A tyrosine in a loop, flanked by helices that offer both polar and hydrophobic side chains, marks this site on a RelE/ParE family toxin from a type II toxin-antitoxin system of Marinobacter. The binder is a nanobody. Every structure and every effect on binding described here is a computed prediction, not a measurement.

Target sequence: MKHREVRLTDGALQDINNAVNFYDQIEYGLGRYFFDSIITDMEALEFFGGLHQQRFGHYASPAKRFPFIIYYKIGETFVDVRAVLDTRENPVNTDKRLER

Starting nanobody: QVQLVESGGGSVQAGGSLRLSCAASGSSGLVLDNGWYRQAPGKQRELVAAIGSSGRTNYADFVKGRFTISRDNAKNTVYLQMNSLKPEDTAVYYCKATMFSSSGGIKLDDYWGQGTQVTVSS

This is the structural model for those sequences.
């Protein structure tokens, strides 16, 4: 089994930051809980990358504890996370984000 | 390298006020939260106040509205305004910052200041 390094685009990093701020506004500590949860989901991609269904030309990994999807491309030695988006987001907006 | 430096501690009479400051220097990554903790002799370090990335605050029950945490992002400085001080508030006060870093992977790093003494005499 190949181990792949997980890398984030600037857009994916901004997605995480936006989500952390969103959840922090709801309740103190919830942004941190979201961050910890999403990082655990991403770390799993080091070993399980490529095993998810594809949407919008990307692999789509559902987050375990939050209504988000991690969109990524996979290469020989890396997993390139391109977006981390709310599952309830308009599909047109998701398509535009993943054209990057 | 991130460094946190506390200031504003000192001695004050019961009922008085102090304002603690925590200035951050070095790499300023994305800040997830800031906090003030305190530790009295022979006791465990305990949370006093925290402020999240959005500015939402959280206070320990013993604060009872006497302390206010705030953050000035332009100055990379976090404050603790302490009013109506009591002798039981006597402790070393520490600031903490939790920051997101993408260097060498995705992780959170905790940074602590050296502590500043607050002494409240009856």
């Amino acid at each position: 089994m190949k181990h792949r390094e997980v890398r984030l685009t600037d857009g994916a990093l901004q997605d995480i930051n936006n989500a952390v701020n969103f959840y922090d506004q709801i309740e103190y500590g919830l942004g941190r809980y979201f961050f910890d949860s999403i990082i655990t989901d991403m770390e799993a991609l080091e070993f399980f990358g490529g095993l998810h269904q594809q949407r919008f030309g990307h692999y789509a990994s559902p987050a375990k504890r939050f209504p988000f999807i991690i969109y990524y491309k996979i290469g020989e030695t890396f997993v390139d996370v391109r977006a981390v988006l709310d599952t309830r987001e308009n599909p047109v907006n998701t398509d535009k984000r993943l054209e990057r | 390298q991130v460094q946190l430096v506390e200031s504003g501690g000192g001695s004050v009479q019961a009922g008085g006020s102090l304002r603690l400051s925590c200035a951050a220097s070095g790499s300023s990554g994305l800040v997830l939260d800031n906090g003030w903790y305190r530790q009295a002799p022979g006791k465990q370090r305990e949370l006093v106040a925290a402020i999240g990335s959005s500015g939402r605050t959280n206070y320990a029950d013993f604060v009872k509205g006497r302390f206010t945490i705030s953050r000035d992002n332009a100055k990379n400085t976090v404050y603790l305004q302490m009013n109506s001080l009591k002798p039981e508030d006597t402790a070393v006060y520490y600031c903490k910052a939790t920051m997101f870093s993408s260097s060498g992977g995705i992780k959170l790093d905790d940074y602590w200041g050296q502590g500043t003494q607050v002494t409240v005499s009856s």

Residues are numbered sequentially along each chain, not by an antibody scheme. Each variant is built on and compared with the parent, meaning the best design so far. All edits are in the nanobody.

S54K replaces a CDR2 serine that hydrogen-bonds to target Asp24 through both backbone and side chain and rests against Gln25. Predicted affinity decreases. The variant cannot be placed reliably on the target, but lysine lacks the short hydroxyl that reaches Asp24, and its opposite charge apparently does not compensate.

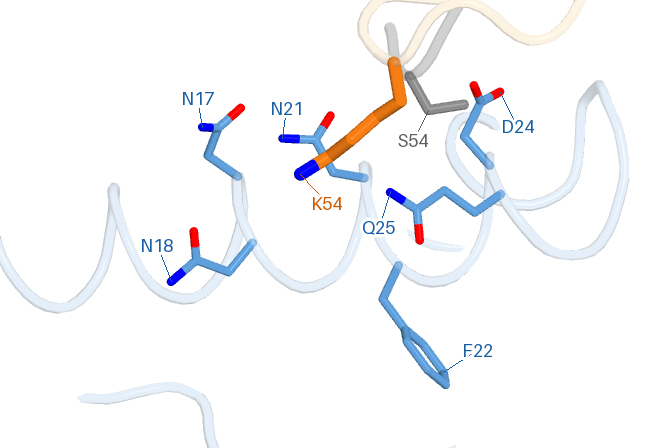
S54K laid onto the parent's pose near target Asp24 and Gln25, with the old side chain gray, the new one orange and target residues blue. Throughout, dashed lines are the polar contacts of just the one model drawn; the discussion ignores those that don't recur across predictions.

G52R puts arginine at a CDR2 glycine that only grazes target Asp24 and Tyr28. Predicted binding is weaker. No dependable model of the complex emerges, possibly because there is too little room for a long side chain.

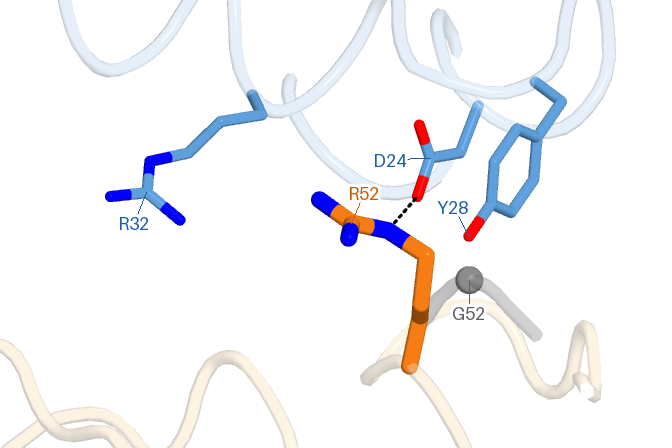
G52R with target Asp24, Tyr28 and Arg32.

L32Y+T98D changes a CDR1 leucine lying against target Val20 and a CDR3 threonine at the edge of target Arg32. The result is a predicted loss. The binding geometry is uncertain, so there is no evidence that the aspartate pairs with the arginine, and neither edit can be singled out.

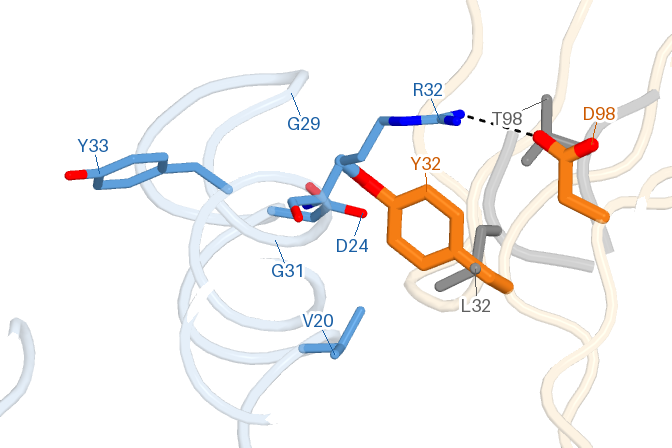
L32Y+T98D near target Val20, Asp24 and Arg32.

F100L alters a CDR3 phenylalanine that sits against target Leu13 and Phe35. Predicted affinity is essentially unchanged, and the parent is kept. Leucine touches the same two residues, which suggests that this hydrophobic contact does not require a ring.

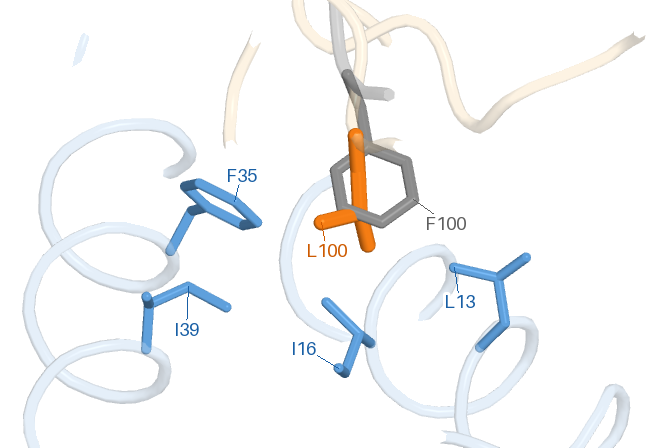
F100L with target Leu13, Ile16, Phe35 and Ile39.

T98I exchanges the threonine that skims target Arg32 for another branched residue. Predicted binding stays about level, and the edit is not retained. Isoleucine makes the same marginal contact, so its extra hydrophobic surface probably goes unused.

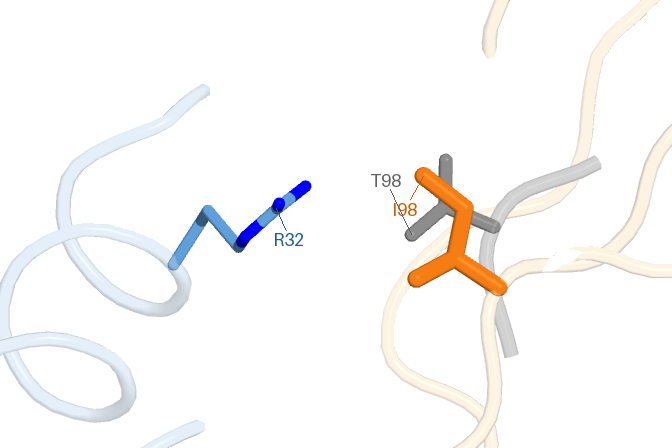
T98I beside target Arg32.

G52W+S54H+I106A changes the glycine near target Asp24 and Tyr28, the serine bonded to Asp24, and a CDR3 isoleucine that contacts target Leu8 and Ile39. Predicted affinity decreases, and no reliable pose is found. Crowding in CDR2, lost hydrogen bonding and reduced hydrophobic contact could each contribute.

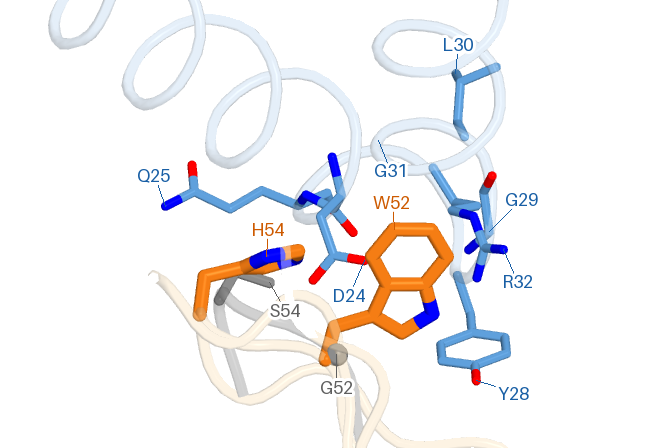
S54H and G52W laid onto the parent's pose near target Asp24, Gln25 and Tyr28.

G52H+S54L edits the same two CDR2 residues facing target Asp24 while leaving CDR3 alone. This gives a predicted loss, with the nanobody's placement unresolved. Histidine adds bulk and the leucine side chain cannot hydrogen-bond, either of which might disturb the fit.

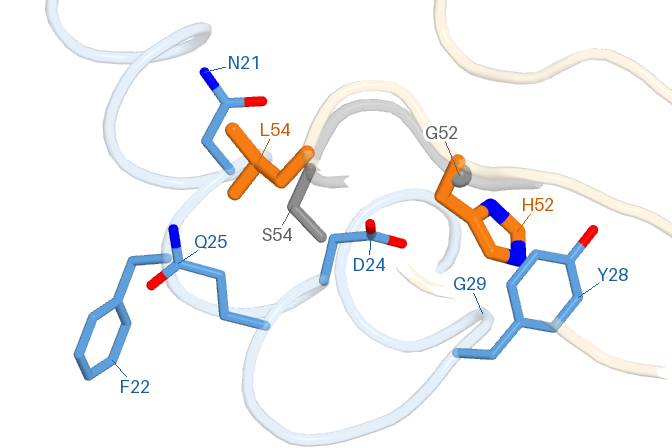
G52H+S54L laid onto the parent's pose near target Asn21, Asp24, Gln25 and Tyr28.

S54R+F100N replaces the serine bonded to target Asp24 and the phenylalanine against target Leu13 and Phe35. Predicted binding is weaker, and the model is too uncertain to assign contacts. Plausible costs are the missing hydroxyl and a polar amide facing a hydrophobic patch.

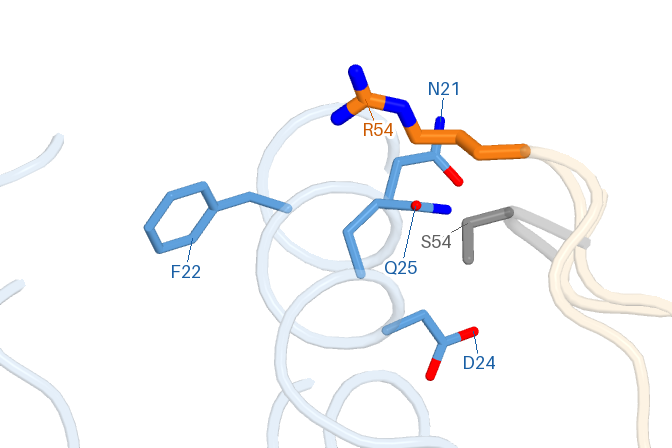
S54R with target Asn21, Phe22, Asp24 and Gln25.

A50W+G52Q+G55R enlarges three CDR2 residues: an alanine against target Tyr28, the glycine near Asp24 and Tyr28, and a second glycine that brushes Asp24. Predicted affinity decreases. No convincing complex forms in the model, perhaps because small residues are what let this loop approach the target.

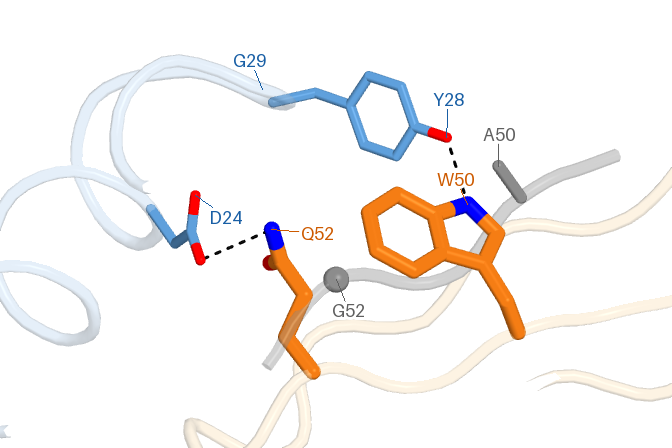
G52Q and A50W near target Asp24, Tyr28 and Gly29.

R56N shortens a CDR2 arginine that hydrogen-bonds to the backbone of target Gln25 and lies along Glu27 and Tyr28. Predicted affinity increases, and this variant becomes the parent. The asparagine bonds to the backbone of target Asp24 and still touches Tyr28, although binder Ser53 loses its backbone bond to Asp24. A compact amide may suit the exposed backbone here while giving up less flexibility on binding than arginine.

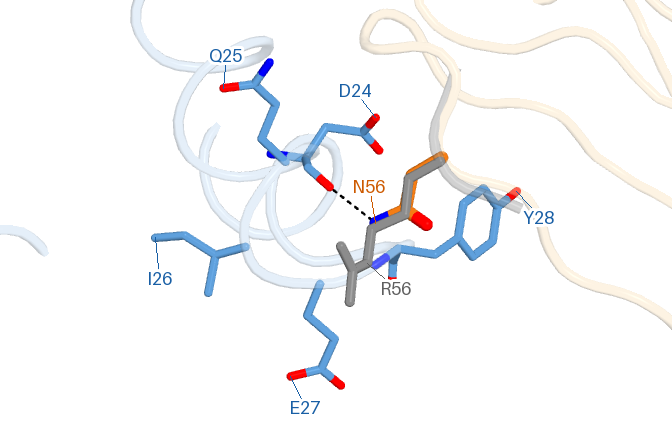
R56N alongside target residues Asp24 through Tyr28.

N58K+S102R+I106L changes a CDR2 asparagine against target Tyr28, a CDR3 serine with no stable contact, and the isoleucine that in this parent touches target Val6, Leu8, Ile39 and Met42. The outcome is a predicted gain, and all three edits are carried forward. Binder Lys58 stays against Tyr28. Binder Arg102 forms a salt bridge with target Asp10, bonds to the Leu8 backbone and leans on Leu13, while binder Leu106 trades target Val6 for Ile16 and Phe35. Several neighboring contacts also shift. The new charge pair and broader hydrophobic coverage are likely contributors, but no variant separates them.

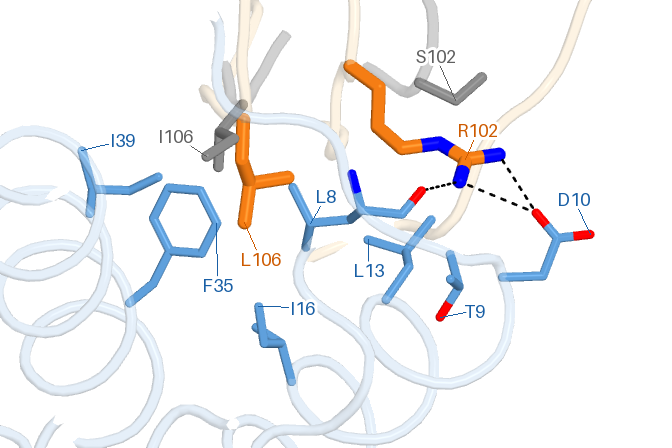
I106L and S102R with target Leu8, Asp10, Leu13, Ile16, Phe35 and Ile39.

L30F+F100Y alters a CDR1 leucine touching target Leu13 and Asn17, and the phenylalanine that now touches Leu13, Asn17, Val20 and Phe35. Predicted binding is stronger, and both edits enter the parent. Binder Phe30 covers target Asn17 and Val20, while binder Tyr100 hydrogen-bonds to Asn17 and stays against Phe35. Among other shifts, binder Ser53 gains a bond to target Asn21, and binder Arg102 loses its bond to Leu8. Two rings, one with a polar tip, seem to suit this partly polar helix face, though the credit belongs to the pair.

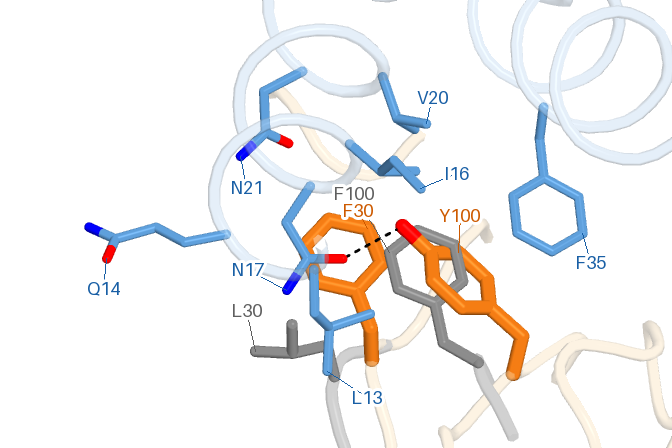
L30F+F100Y near target Leu13, Asn17, Val20 and Phe35.

F30I replaces the ring lying over target Asn17 and Val20 with a branched chain. Predicted affinity decreases. Isoleucine touches target Leu13 and Asn17 but not Val20, and binder Tyr100 no longer nestles against Asn17. The phenylalanine may therefore both reach farther along the helix and help position the tyrosine.

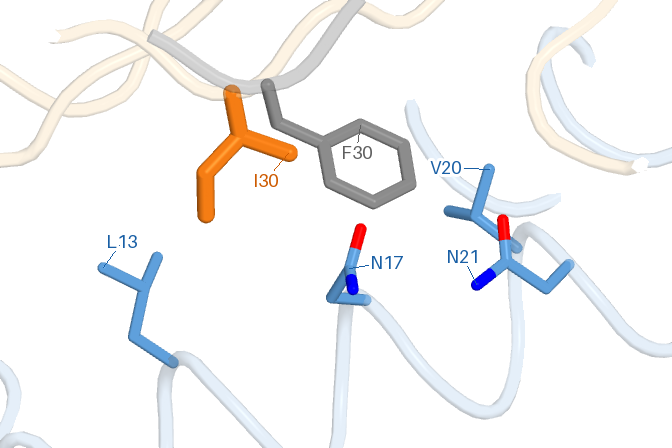
F30I with target Leu13, Asn17, Val20 and Asn21.

D109Y changes a CDR3 aspartate that has no lasting contact with the target. Predicted affinity holds about steady, and the parent stands. Tyrosine finds no partner either, consistent with a position outside the interface.

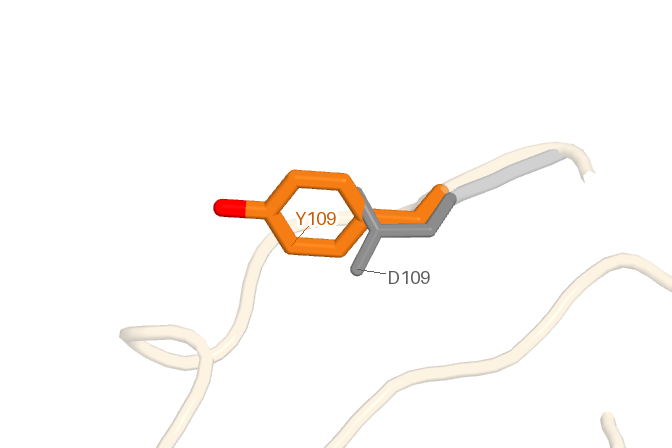
D109Y, with no target residue close enough to be drawn.

G52V adds a small branched side chain at the glycine that grazes target Asp24 and Tyr28. A predicted loss follows. Valine presses against both residues, but binder Asp33 loses its hydrogen bond to Tyr28, and the bond from the binder's Ser54 backbone to Asp24 gives way to one with the Asp24 backbone. The added contact seems to come at the expense of the surrounding polar network.

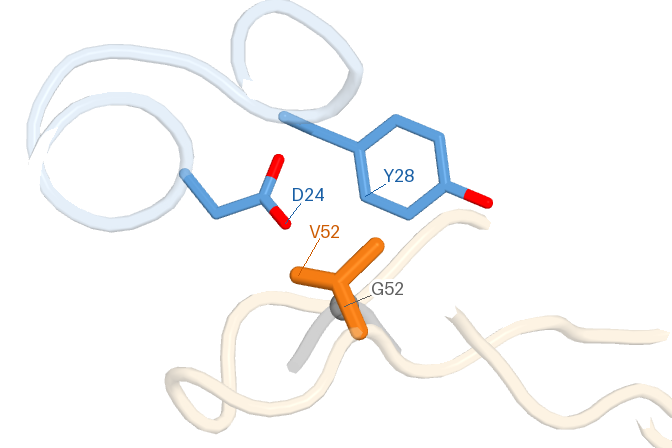
G52V beside target Asp24 and Tyr28.

G52R, now made in the current parent, again replaces the glycine next to target Asp24 and Tyr28. Predicted binding is far weaker, and the nanobody has no trustworthy pose. Since even valine disturbs this spot, a lack of space probably outweighs any attraction between arginine and Asp24.

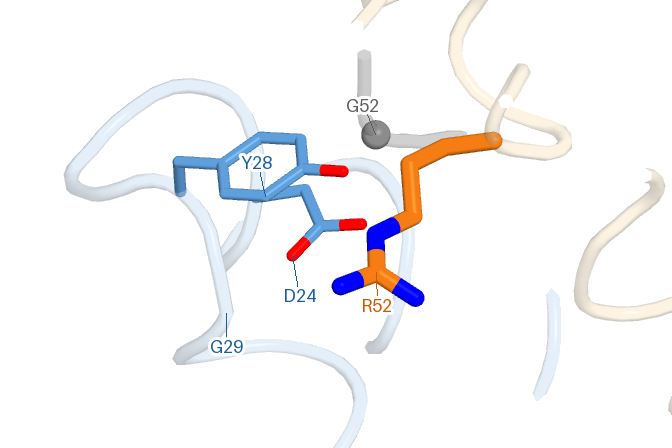
G52R with target Asp24, Tyr28 and Gly29.

F30I+G52V+Y100L changes the ring over target Asn17 and Val20, the glycine near Asp24 and Tyr28, and the tyrosine that bonds to Asn17 and touches Phe35. The predicted loss is large. Isoleucine and valine make the same contacts as they do singly, and the bonds from binder Asp33 to target Tyr28 and from the binder's Ser54 backbone to target Asp24 again disappear. Binder Leu100 touches target Leu13 and Phe35 but offers no bond to Asn17. Two of these edits are unfavorable alone, so their costs probably accumulate, and the share due to Y100L is unknown.

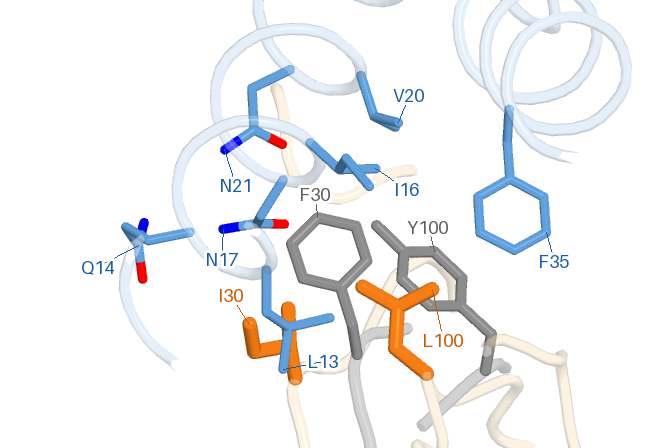
Y100L and F30I near target Leu13, Asn17, Val20 and Phe35.

D33E+T57A lengthens the CDR1 aspartate bonded to target Tyr28 and trims a CDR2 threonine that scarcely reaches the same residue. Predicted binding is about the same, and neither edit is kept. Glutamate preserves the bond and adds contact with Tyr28, alanine has no stable partner, and binder Asn56 loses a bond that it makes in the parent to the backbone of target Gln25. These small changes may offset one another.

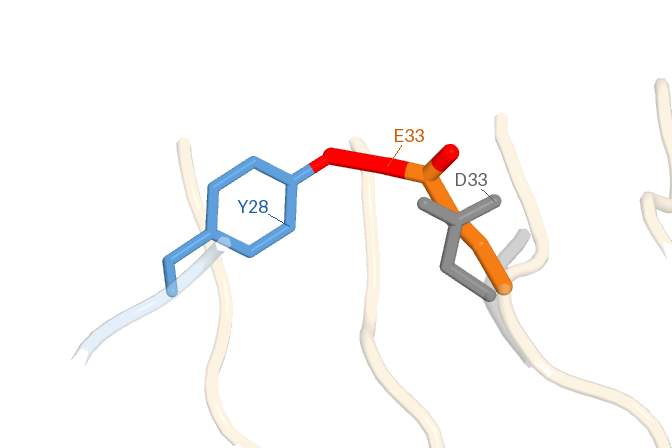
D33E beside target Tyr28.

The best design overall is L30F+R56N+N58K+F100Y+S102R+I106L. Its predicted binding is far stronger than that of the starting nanobody, and its interface is modelled with confidence.

Final nanobody: QVQLVESGGGSVQAGGSLRLSCAASGSSGFVLDNGWYRQAPGKQRELVAAIGSSGNTKYADFVKGRFTISRDNAKNTVYLQMNSLKPEDTAVYYCKATMYSRSGGLKLDDYWGQGTQVTVSS

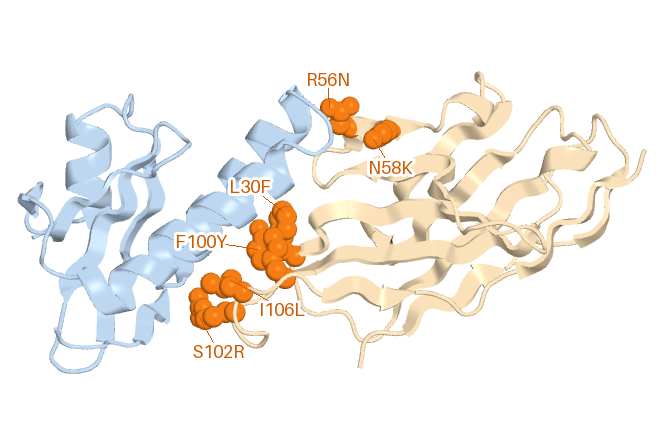
The whole final complex, with the target pale blue, the binder pale orange and side chains that differ from the start as orange spheres.

Around target Asp24, Gln25 and Tyr28, the predictions favor a compact CDR2 rich in hydrogen bonds. Binder Ser53, Ser54 and Asn56 supply those bonds, with asparagine preferred to arginine at position 56. Binder Ala50 and Lys58 lie against Tyr28, and an acidic side chain at binder position 33, either aspartate or glutamate, hydrogen-bonds to it.

Over the rest of the site, they favor larger side chains that combine hydrophobic contact with specific polar partners. Binder position 30 does better with phenylalanine than isoleucine over target Asn17 and Val20. Position 100 suits a hydrophobic residue against target Phe35, with tyrosine also bonding to Asn17. Binder Arg102 pairs with target Asp10, and binder Leu106 covers target Leu8 and Ile39, although the support for Tyr100, Arg102 and Leu106 comes only from combined edits. Binder Leu108, never varied, rests on target Arg32 and Phe35.

The predictions disfavor every tested replacement of binder Gly52, and every variant with a bulky residue in place of Ser54, even when its charge complements target Asp24. Edits at peripheral binder positions, such as T98I and D109Y, bring no predicted benefit.